# Fitting a nanobody to a DUF3224 domain-containing protein

The site on this target, a DUF3224 domain-containing protein from Alphaproteobacteria, mixes two kinds of chemistry. Its strands present tryptophan, tyrosine and methionine, while nearby loops carry acidic and other polar side chains. A binder has to cover the nonpolar surface without burying polar groups that lack a partner.

Target sequence: MKTAKGTILHNNWDEKPYHEAAPLKSSEAKIDIVMHGAIEATGPGRYLMQYPTTETCHYAGYLVMDGTLDGKSGQFIIYEVGDWTNGVAASKWQIVESSGTGELKGITGQGSYAAEHDKTVRYELSYELK

Starting nanobody (VHH): QGQLVESGGGLVQPGGSLRLSCADAGDTSNTFFTAWYRQAPGKERELVARIYSDGSIYYADFVKGRFTISRDNAKSTLYLQMNSLKPEDTAMYYCARTNNIFATIETLEYWGQGTRVTVSA

Modelled complex:
């Protein structure tokens, strides 16, 4: 297991509701991801957002990353699941099995981040290459 | 999606008060927070105050109880009551809104054009 650390930006957030029947709200979000650090990559992200209350959100999504990880080139897909409460978003990552391409073929791993507003969002990924 | 439009800026003496307004004609469903930012000449844009969808509020340290953020949901309007104004409060004031739960200042989606506040003797 190697550890990759860096920063992540969620650009161009575009969220639309697809179900609203009080008290529940569901929406889908489209974003452009930029990662720096051990990962230097960009790609699209898509989330499903579930609001059981106005104070909480549970979300899951996929990030399709294209770039480098520790200098190795390729693509990989991150499955993300997390929640938002009280101004903090906390996420867990899992690399989608068999999603690695090029020099990233065979990549597996898991990671996380926590986001506070107006602060750089930092990720940590533990991974293996086969 | 609509544009945010600030108003209420102007010239004021030190110790004076102003009330800024931000009209939001856009779709505010899924809003995570709305906020006031400011930018003084030659400086980086900085947070003044934000109000989250759950009603919780954060103030930058320099506010020190002088400013109050509030929201009128019926009018889709954000306010900043600014009291005890100082020359260092001179800046362009912007309102902003985001649906992005991961937002940083670089990733806020919706910004107004700004309203100027000048505090001078």
């Amino acid at each position: 297991m190697k550890t990759a650390k860096g920063t992540i930006l969620h650009n161009n957030w575009d969220e639309k509701p697809y179900h609203e029947a009080a008290p529940l709200k569901s929406s889908e979000a489209k974003i452009d991801i930029v990662m720096h650090g051990a990962i230097e990559a960009t790609g699209p992200g898509r989330y499903l957002m579930q609001y059981p209350t106005t104070e909480t959100c549970h979300y899951a999504g996929y990030l399709v990353m294209d770039g480098t990880l520790d200098g190795k080139s390729g693509q990989f897909i991150i499955y993300e699941v997390g929640d938002w409460t009280n101004g903090v978003a906390a996420s867990k990552w899992q690399i989608v099995e068999s999603s690695g391409t090029g020099e990233l073929k065979g990549i597996t791993g898991q990671g996380s981040y926590a986001a506070e507003h107006d602060k750089t969002v930092r990720y940590e990924l533990s991974y293996e290459l086969k | 999606q609509g544009q945010l439009v600030e108003s209420g800026g102007g010239l004021v003496q030190p110790g004076g008060s102003l009330r800024l307004s931000c009209a939001d004609a856009g779709d505010t469903s899924n809003t995570f927070f709305t906020a006031w930012y400011r930018q003084a000449p030659g400086k980086e844009r900085e947070l003044v105050a934000r109000i989250y969808s759950d009603g919780s509020i954060y103030y930058a340290d320099f506010v020190k109880g002088r400013f109050t953020i509030s929201r009128d949901n019926a009018k889709s309007t954000l306010y900043l009551q600014m009291n005890s104004l100082k020359p260092e409060d001179t800046a362009m004031y912007y309102c902003a809104r985001t649906n992005n739960i991961f937002a940083t200042i670089e990733t806020l989606e919706y910004w107004g054009q700004g309203t100027r506040v000048t505090v001078s003797a």

All structures here are predicted, and each outcome rests on a computed assessment of the interface, with nothing measured. Numbering is sequential along each chain and follows no antibody scheme.

In the starting model, binder Ile101 and Phe102 in CDR3 sit among target aromatics, including Trp13 and Tyr59. In CDR2, Arg50 forms a salt bridge with target Asp118, and Tyr52 hydrogen-bonds to target His117. Each step modifies the incumbent, the best design so far.

## Step 1: R50H/D54K/T107D/E109F

R50H/D54K/T107D/E109F comes out far behind the starting design in the prediction. Binder Arg50 originally pairs with target Asp118, while binder Asp54, Thr107 and, faintly, Glu109 meet target Glu55, His10 and Trp13, respectively. The variant cannot be placed reliably. A shorter, mostly neutral histidine probably forfeits the salt bridge, but any of the four changes could contribute.

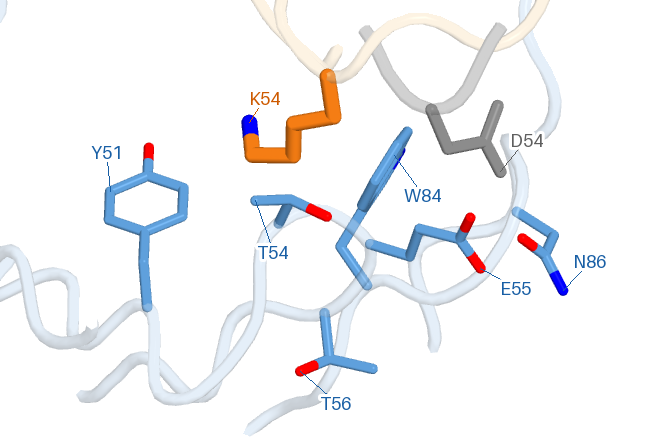
D54K is shown with the old side chain in gray, the new one in orange, and target residues including Glu55 and Trp84 in blue. These views use one predicted model apiece and draw its polar contacts as dashes; the discussion ignores those that don't recur across predictions.

## Step 2: T107D/E109Y

T107D/E109Y is predicted to be very harmful, so the starting design stays. Both CDR3 positions change again, now with CDR2 intact, and the binding geometry is still uncertain. A carboxylate may be costly where binder Thr107 rests against target His10, although the new ring at 109 could also be responsible.

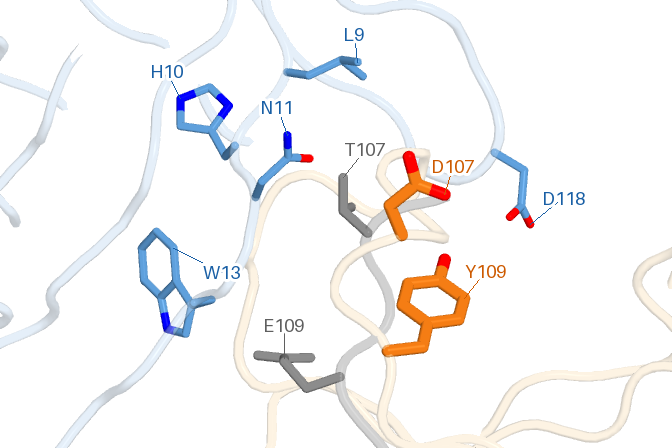
T107D/E109Y is overlaid on the earlier pose near target His10, Asn11 and Trp13.

## Step 3: F32T/N99D

F32T/N99D is superior by the score and becomes the incumbent. In CDR1, Thr32 keeps the phenylalanine's contact with target Trp84 but loses His117. In CDR3, Asp99 only grazes target Trp13 and Glu15, where Asn99 had a backbone hydrogen bond to Trp13. Binder Tyr52 gains packing against target Trp84, which may offset both these losses and a new like-charge approach between binder Asp54 and target Glu55.

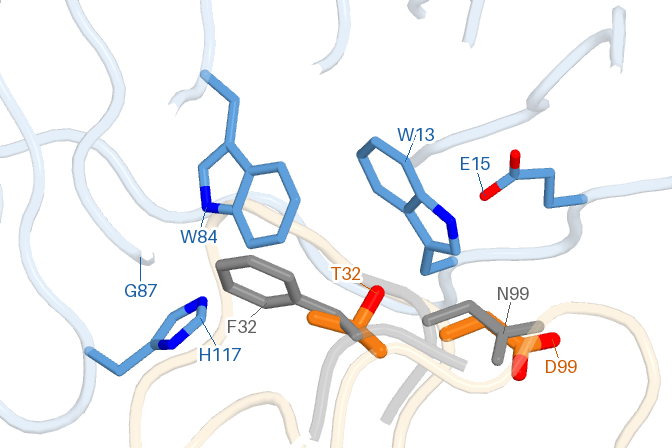
F32T/N99D appears with target Trp13, Glu15, Trp84 and His117.

## Step 4: D99S/F102S

With D99S/F102S, the design falls far behind the incumbent in the prediction. No dependable pose emerges. Binder Asp99 has little contact to lose, whereas Phe102 touches target His10, Trp13, Tyr47, Tyr59, Ala89 and Tyr113. Replacing that ring with a small, polar serine is the likelier cause.

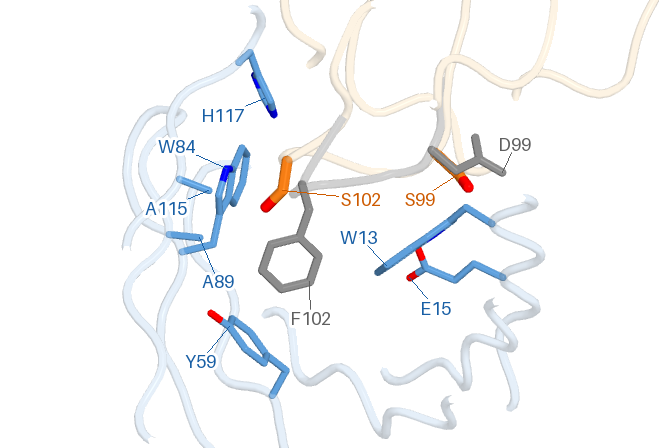
D99S/F102S is superimposed on the earlier pose beside target Trp13, Glu15, Tyr59 and Ala89.

## Step 5: D54K/N100V/F102R

D54K/N100V/F102R is greatly inferior by the score. Binder Lys54 could in principle complement target Glu55, but there is no trustworthy model to show it. Valine lacks the amide with which binder Asn100 bonds to the backbone of target His10, and Arg102 brings charge to a largely aromatic patch. Either could outweigh any electrostatic benefit.

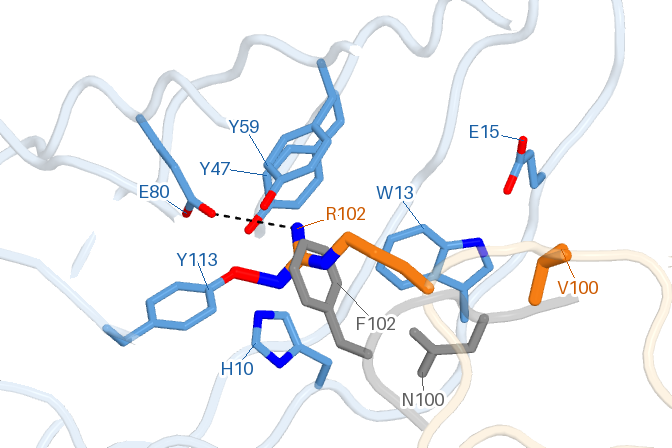
N100V/F102R is drawn with target His10, Trp13, Tyr47 and Tyr59.

## Step 6: D54F/D99N/F102L

D54F/D99N/F102L comes out ahead in the prediction and is carried forward. In CDR2, Phe54 removes the like-charge pairing with target Glu55 and lies against target Thr54, Glu55, Trp84 and Asn86. Binder Leu102 retains only His10 and Trp13 of the ring's target partners, and the restored Asn99 remains peripheral.

Elsewhere, binder Arg50 gains packing with target His117 and Asp118, and binder Tyr58 reaches His117. Target His117 loses its contact with binder Phe33 and its backbone hydrogen bond with Ile101, while binder Asn30 loses a bond to the backbone of target Glu15. The broader contact at 54 plausibly drives the gain, but no variant isolates it.

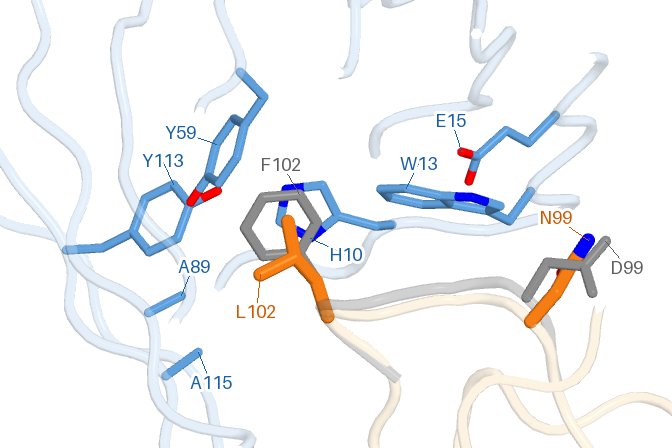
D99N/F102L is shown among target His10, Trp13, Glu15 and Tyr59.

## Step 7: I101M/L102F/T107E

The combination I101M/L102F/T107E is predicted to be strongly harmful. In the incumbent, Ile101 nestles among target Trp13, Met49, Cys57, Tyr59 and Trp84, and binder Thr107 lies against target Leu9 and Asn11. The variant has no reliable placement. Earlier incumbents accommodate Phe102, so suspicion falls more on the methionine or the new charge at 107.

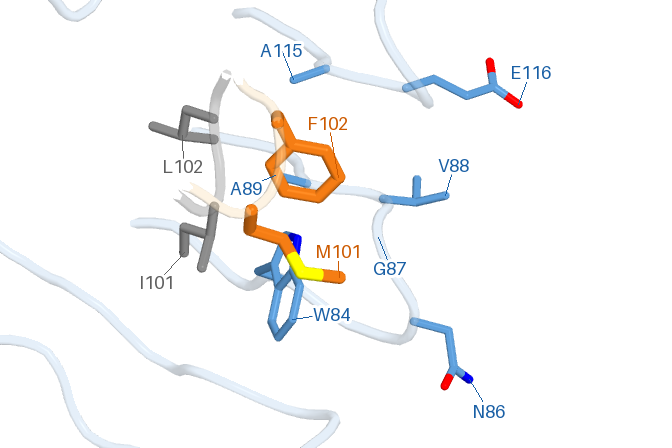
I101M/L102F is laid over the earlier pose near target Trp84, Gly87 and Ala89.

## Step 8: T104S/I105D/T107E

T104S/I105D/T107E ends up far behind in the prediction. Before these CDR3 changes, Thr104 only brushes the target, and Ile105 makes a backbone hydrogen bond to target Asp118. The new contacts cannot be established. Binder Asp105 might repel that aspartate, and an acid again replaces Thr107, so the cause is unresolved.

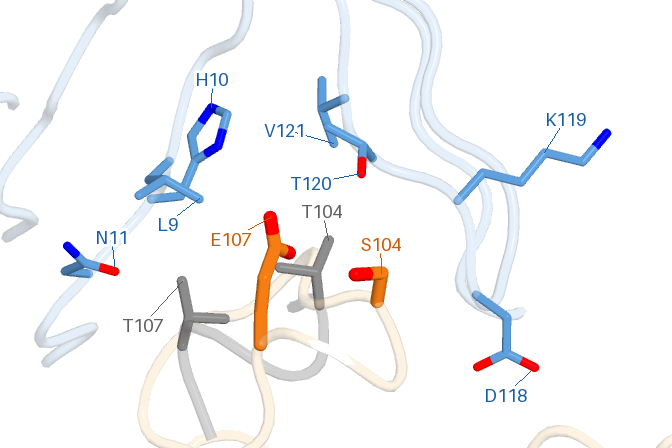
T104S/T107E appears beside target Leu9, Asn11, Asp118 and Lys119.

## Step 9: I101M/L102F/T104S

By the score, I101M/L102F/T104S is inferior to the incumbent. Binder Met101 keeps the isoleucine's partners and adds target Tyr51, binder Phe102 regains target Tyr59, Ala89 and Tyr113, and binder Ser104 meets target Asp118. These added contacts do not explain the decline. It is milder than in step 7, which has T107E in place of T104S, suggesting that an acid at 107 is costly.

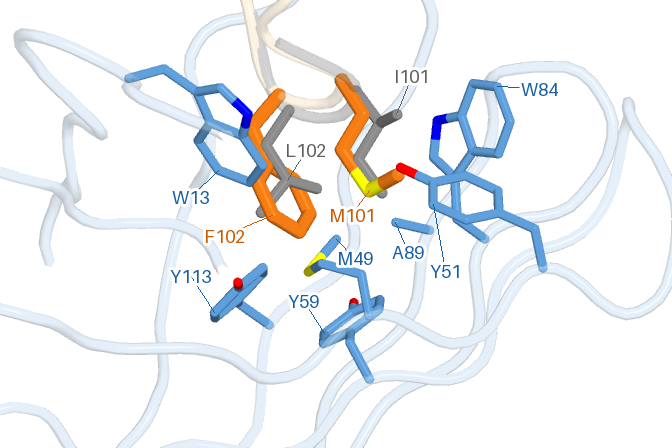
I101M/L102F is drawn among target Trp13, Met49, Tyr51, Tyr59 and Tyr113.

## Step 10: S56E/I105E/E106P/E109D

S56E/I105E/E106P/E109D is predicted to be helpful, and all four changes enter the incumbent. Binder Glu105 preserves the backbone bond to target Asp118, so an acid can be tolerated here. Binder Pro106 rests on target Leu9, as the glutamate did. Positions 56 in CDR2 and 109 in CDR3 go from marginal contact to none that persists. Proline may steady the loop, but the contacts offer no clear reason for the gain.

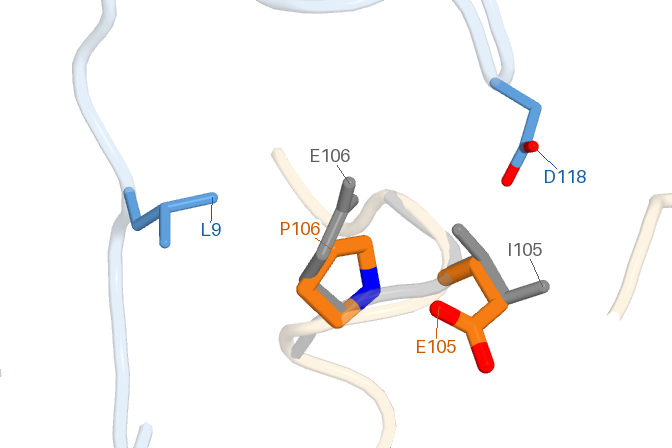
I105E/E106P is shown with target Leu9 and Asp118.

## Step 11: R50N/Y52S/I101Y

R50N/Y52S/I101Y is far inferior to the new incumbent by the score, and its position on the target is uncertain. Binder Asn50 cannot form the salt bridge to target Asp118, and binder Ser52 lacks the ring that covers target Trp84, Gly87 and His117. Tyrosine may also be too large for the space that binder Ile101 fills. These effects cannot be separated.

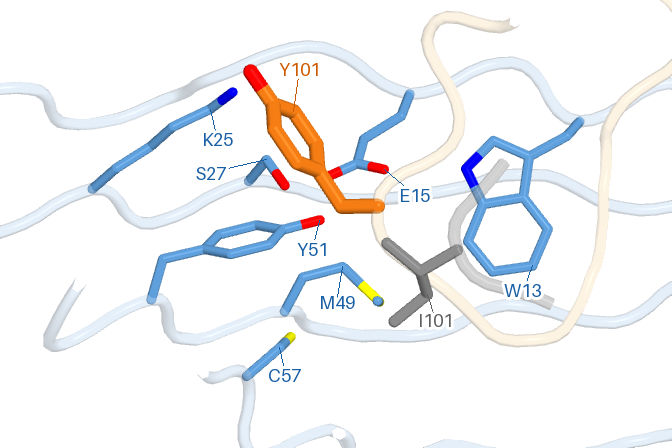
I101Y is overlaid on the earlier pose among target Trp13, Met49, Tyr51 and Cys57.

## Step 12: S53V/Y58F

The prediction puts S53V/Y58F far behind. In CDR2, Ser53 has no lasting target contact, and Tyr58 leans on target His117. Each change removes a hydroxyl, and no convincing complex results. The old contacts hardly account for so large a loss, though the loop's own shape may be affected.

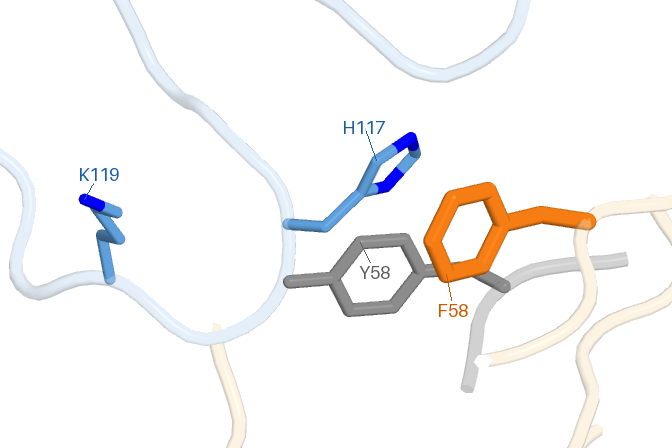
Y58F appears next to target His117 and Lys119.

## Step 13: Y52E/F54N/T104V

Y52E/F54N/T104V is predicted to be severely harmful. With no reliable pose, the explanation rests on what is removed. Binder Tyr52 and Phe54 both lie against target Trp84, and smaller polar residues probably cover it poorly. Binder Val104 also removes a hydroxyl from a side chain touching target Asp118.

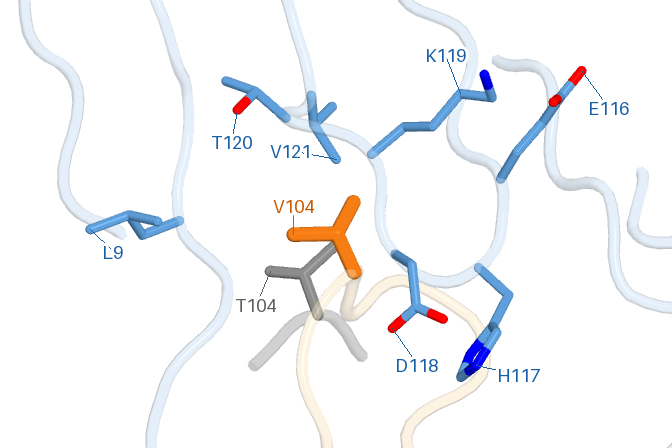
T104V is shown near target Leu9, His117, Asp118 and Val121.

## Step 14: Y52W/N99F

Y52W/N99F proves much inferior by the score and yields no credible pose. Tryptophan keeps binder position 52 aromatic, but it is bulkier and may not reproduce the hydrogen bond to target His117. Binder Phe99 adds a large ring where asparagine only skims target Trp13 and Glu15. Crowding at either position is possible.

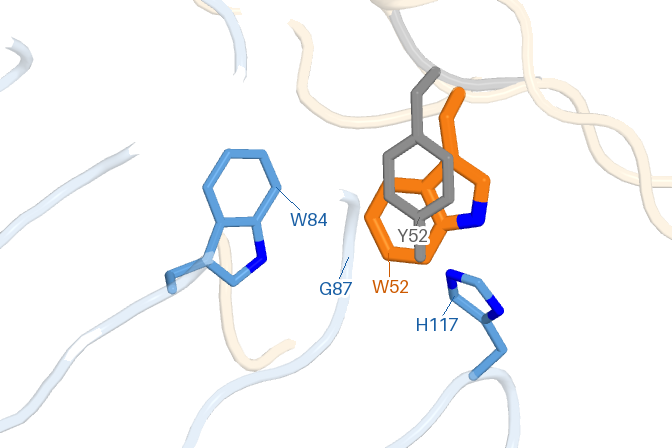
Y52W is drawn with target Trp84, Gly87 and His117.

## Step 15: N30E/Y52L

N30E/Y52L comes out far behind in the prediction, leaving the incumbent in place. Asn30 in CDR1 hydrogen-bonds to target Lys25. Glutamate could pair with that lysine, but the model is too uncertain to tell. Binder Leu52 has neither tyrosine's flat ring nor its hydroxyl, which may cost the interaction with target His117.

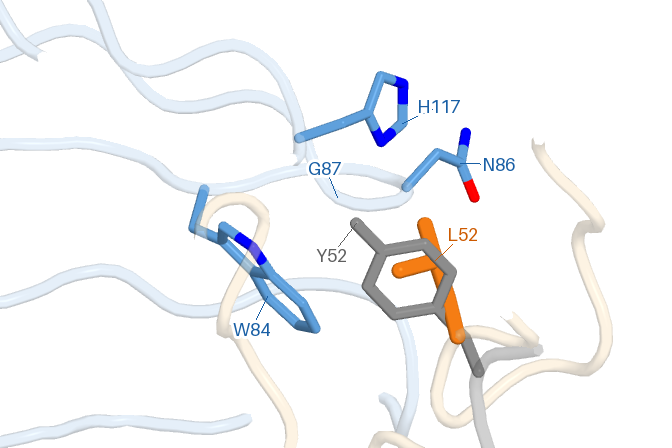
Y52L is superimposed on the earlier pose beside target Trp84, Asn86, Gly87 and His117.

## The resulting design: F32T/D54F/S56E/F102L/I105E/E106P/E109D

The best design is that of step 10, which builds on steps 3 and 6, with position 99 back to asparagine. It is far superior to the start by the score, and its predicted interface is moderately confident.

Final sequence: QGQLVESGGGLVQPGGSLRLSCADAGDTSNTTFTAWYRQAPGKERELVARIYSFGEIYYADFVKGRFTISRDNAKSTLYLQMNSLKPEDTAMYYCARTNNILATEPTLDYWGQGTRVTVSA

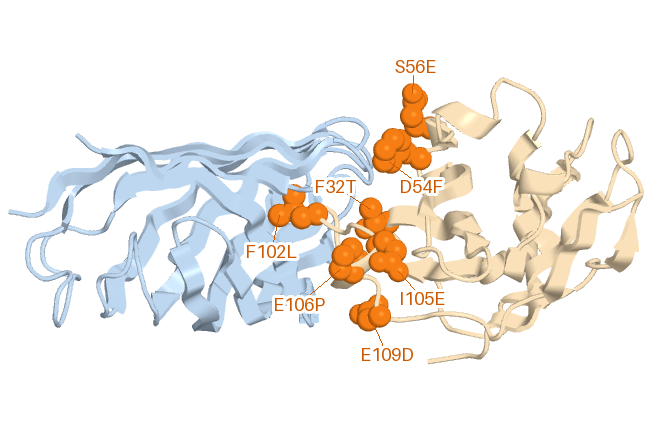
The whole complex shows the target in pale blue and the binder in pale orange, with side chains that differ from the start as orange spheres.

## What this target wants from a binder

The predictions favor medium-sized nonpolar side chains in CDR3: Ile101 among target Trp13, Met49, Tyr59 and Trp84, and binder Leu102 against target His10 and Trp13. Phenylalanine also fits at 102. Around them, binder Asn100 bonds to the backbone of target His10, binder position 105 makes a backbone bond to target Asp118, and the binder's uncharged Pro106 and Thr107 rest on target Leu9.

In CDR2, they favor Arg50 paired with target Asp118, binder tyrosines at 52 and 58 against target His117, and an aromatic ring at binder position 54 over target Glu55 and Trp84. Framework Tyr37 and CDR1 Asn30 add hydrogen bonds to target Asp118 and Lys25, respectively.

The predictions disfavor designs that replace binder Arg50, Tyr52 or Ile101, put serine or arginine at 102, place an acid at 107, or carry S53V/Y58F. Acids are accommodated at 56, 105 and 109. Every step combines changes, so these preferences for individual positions remain inferences.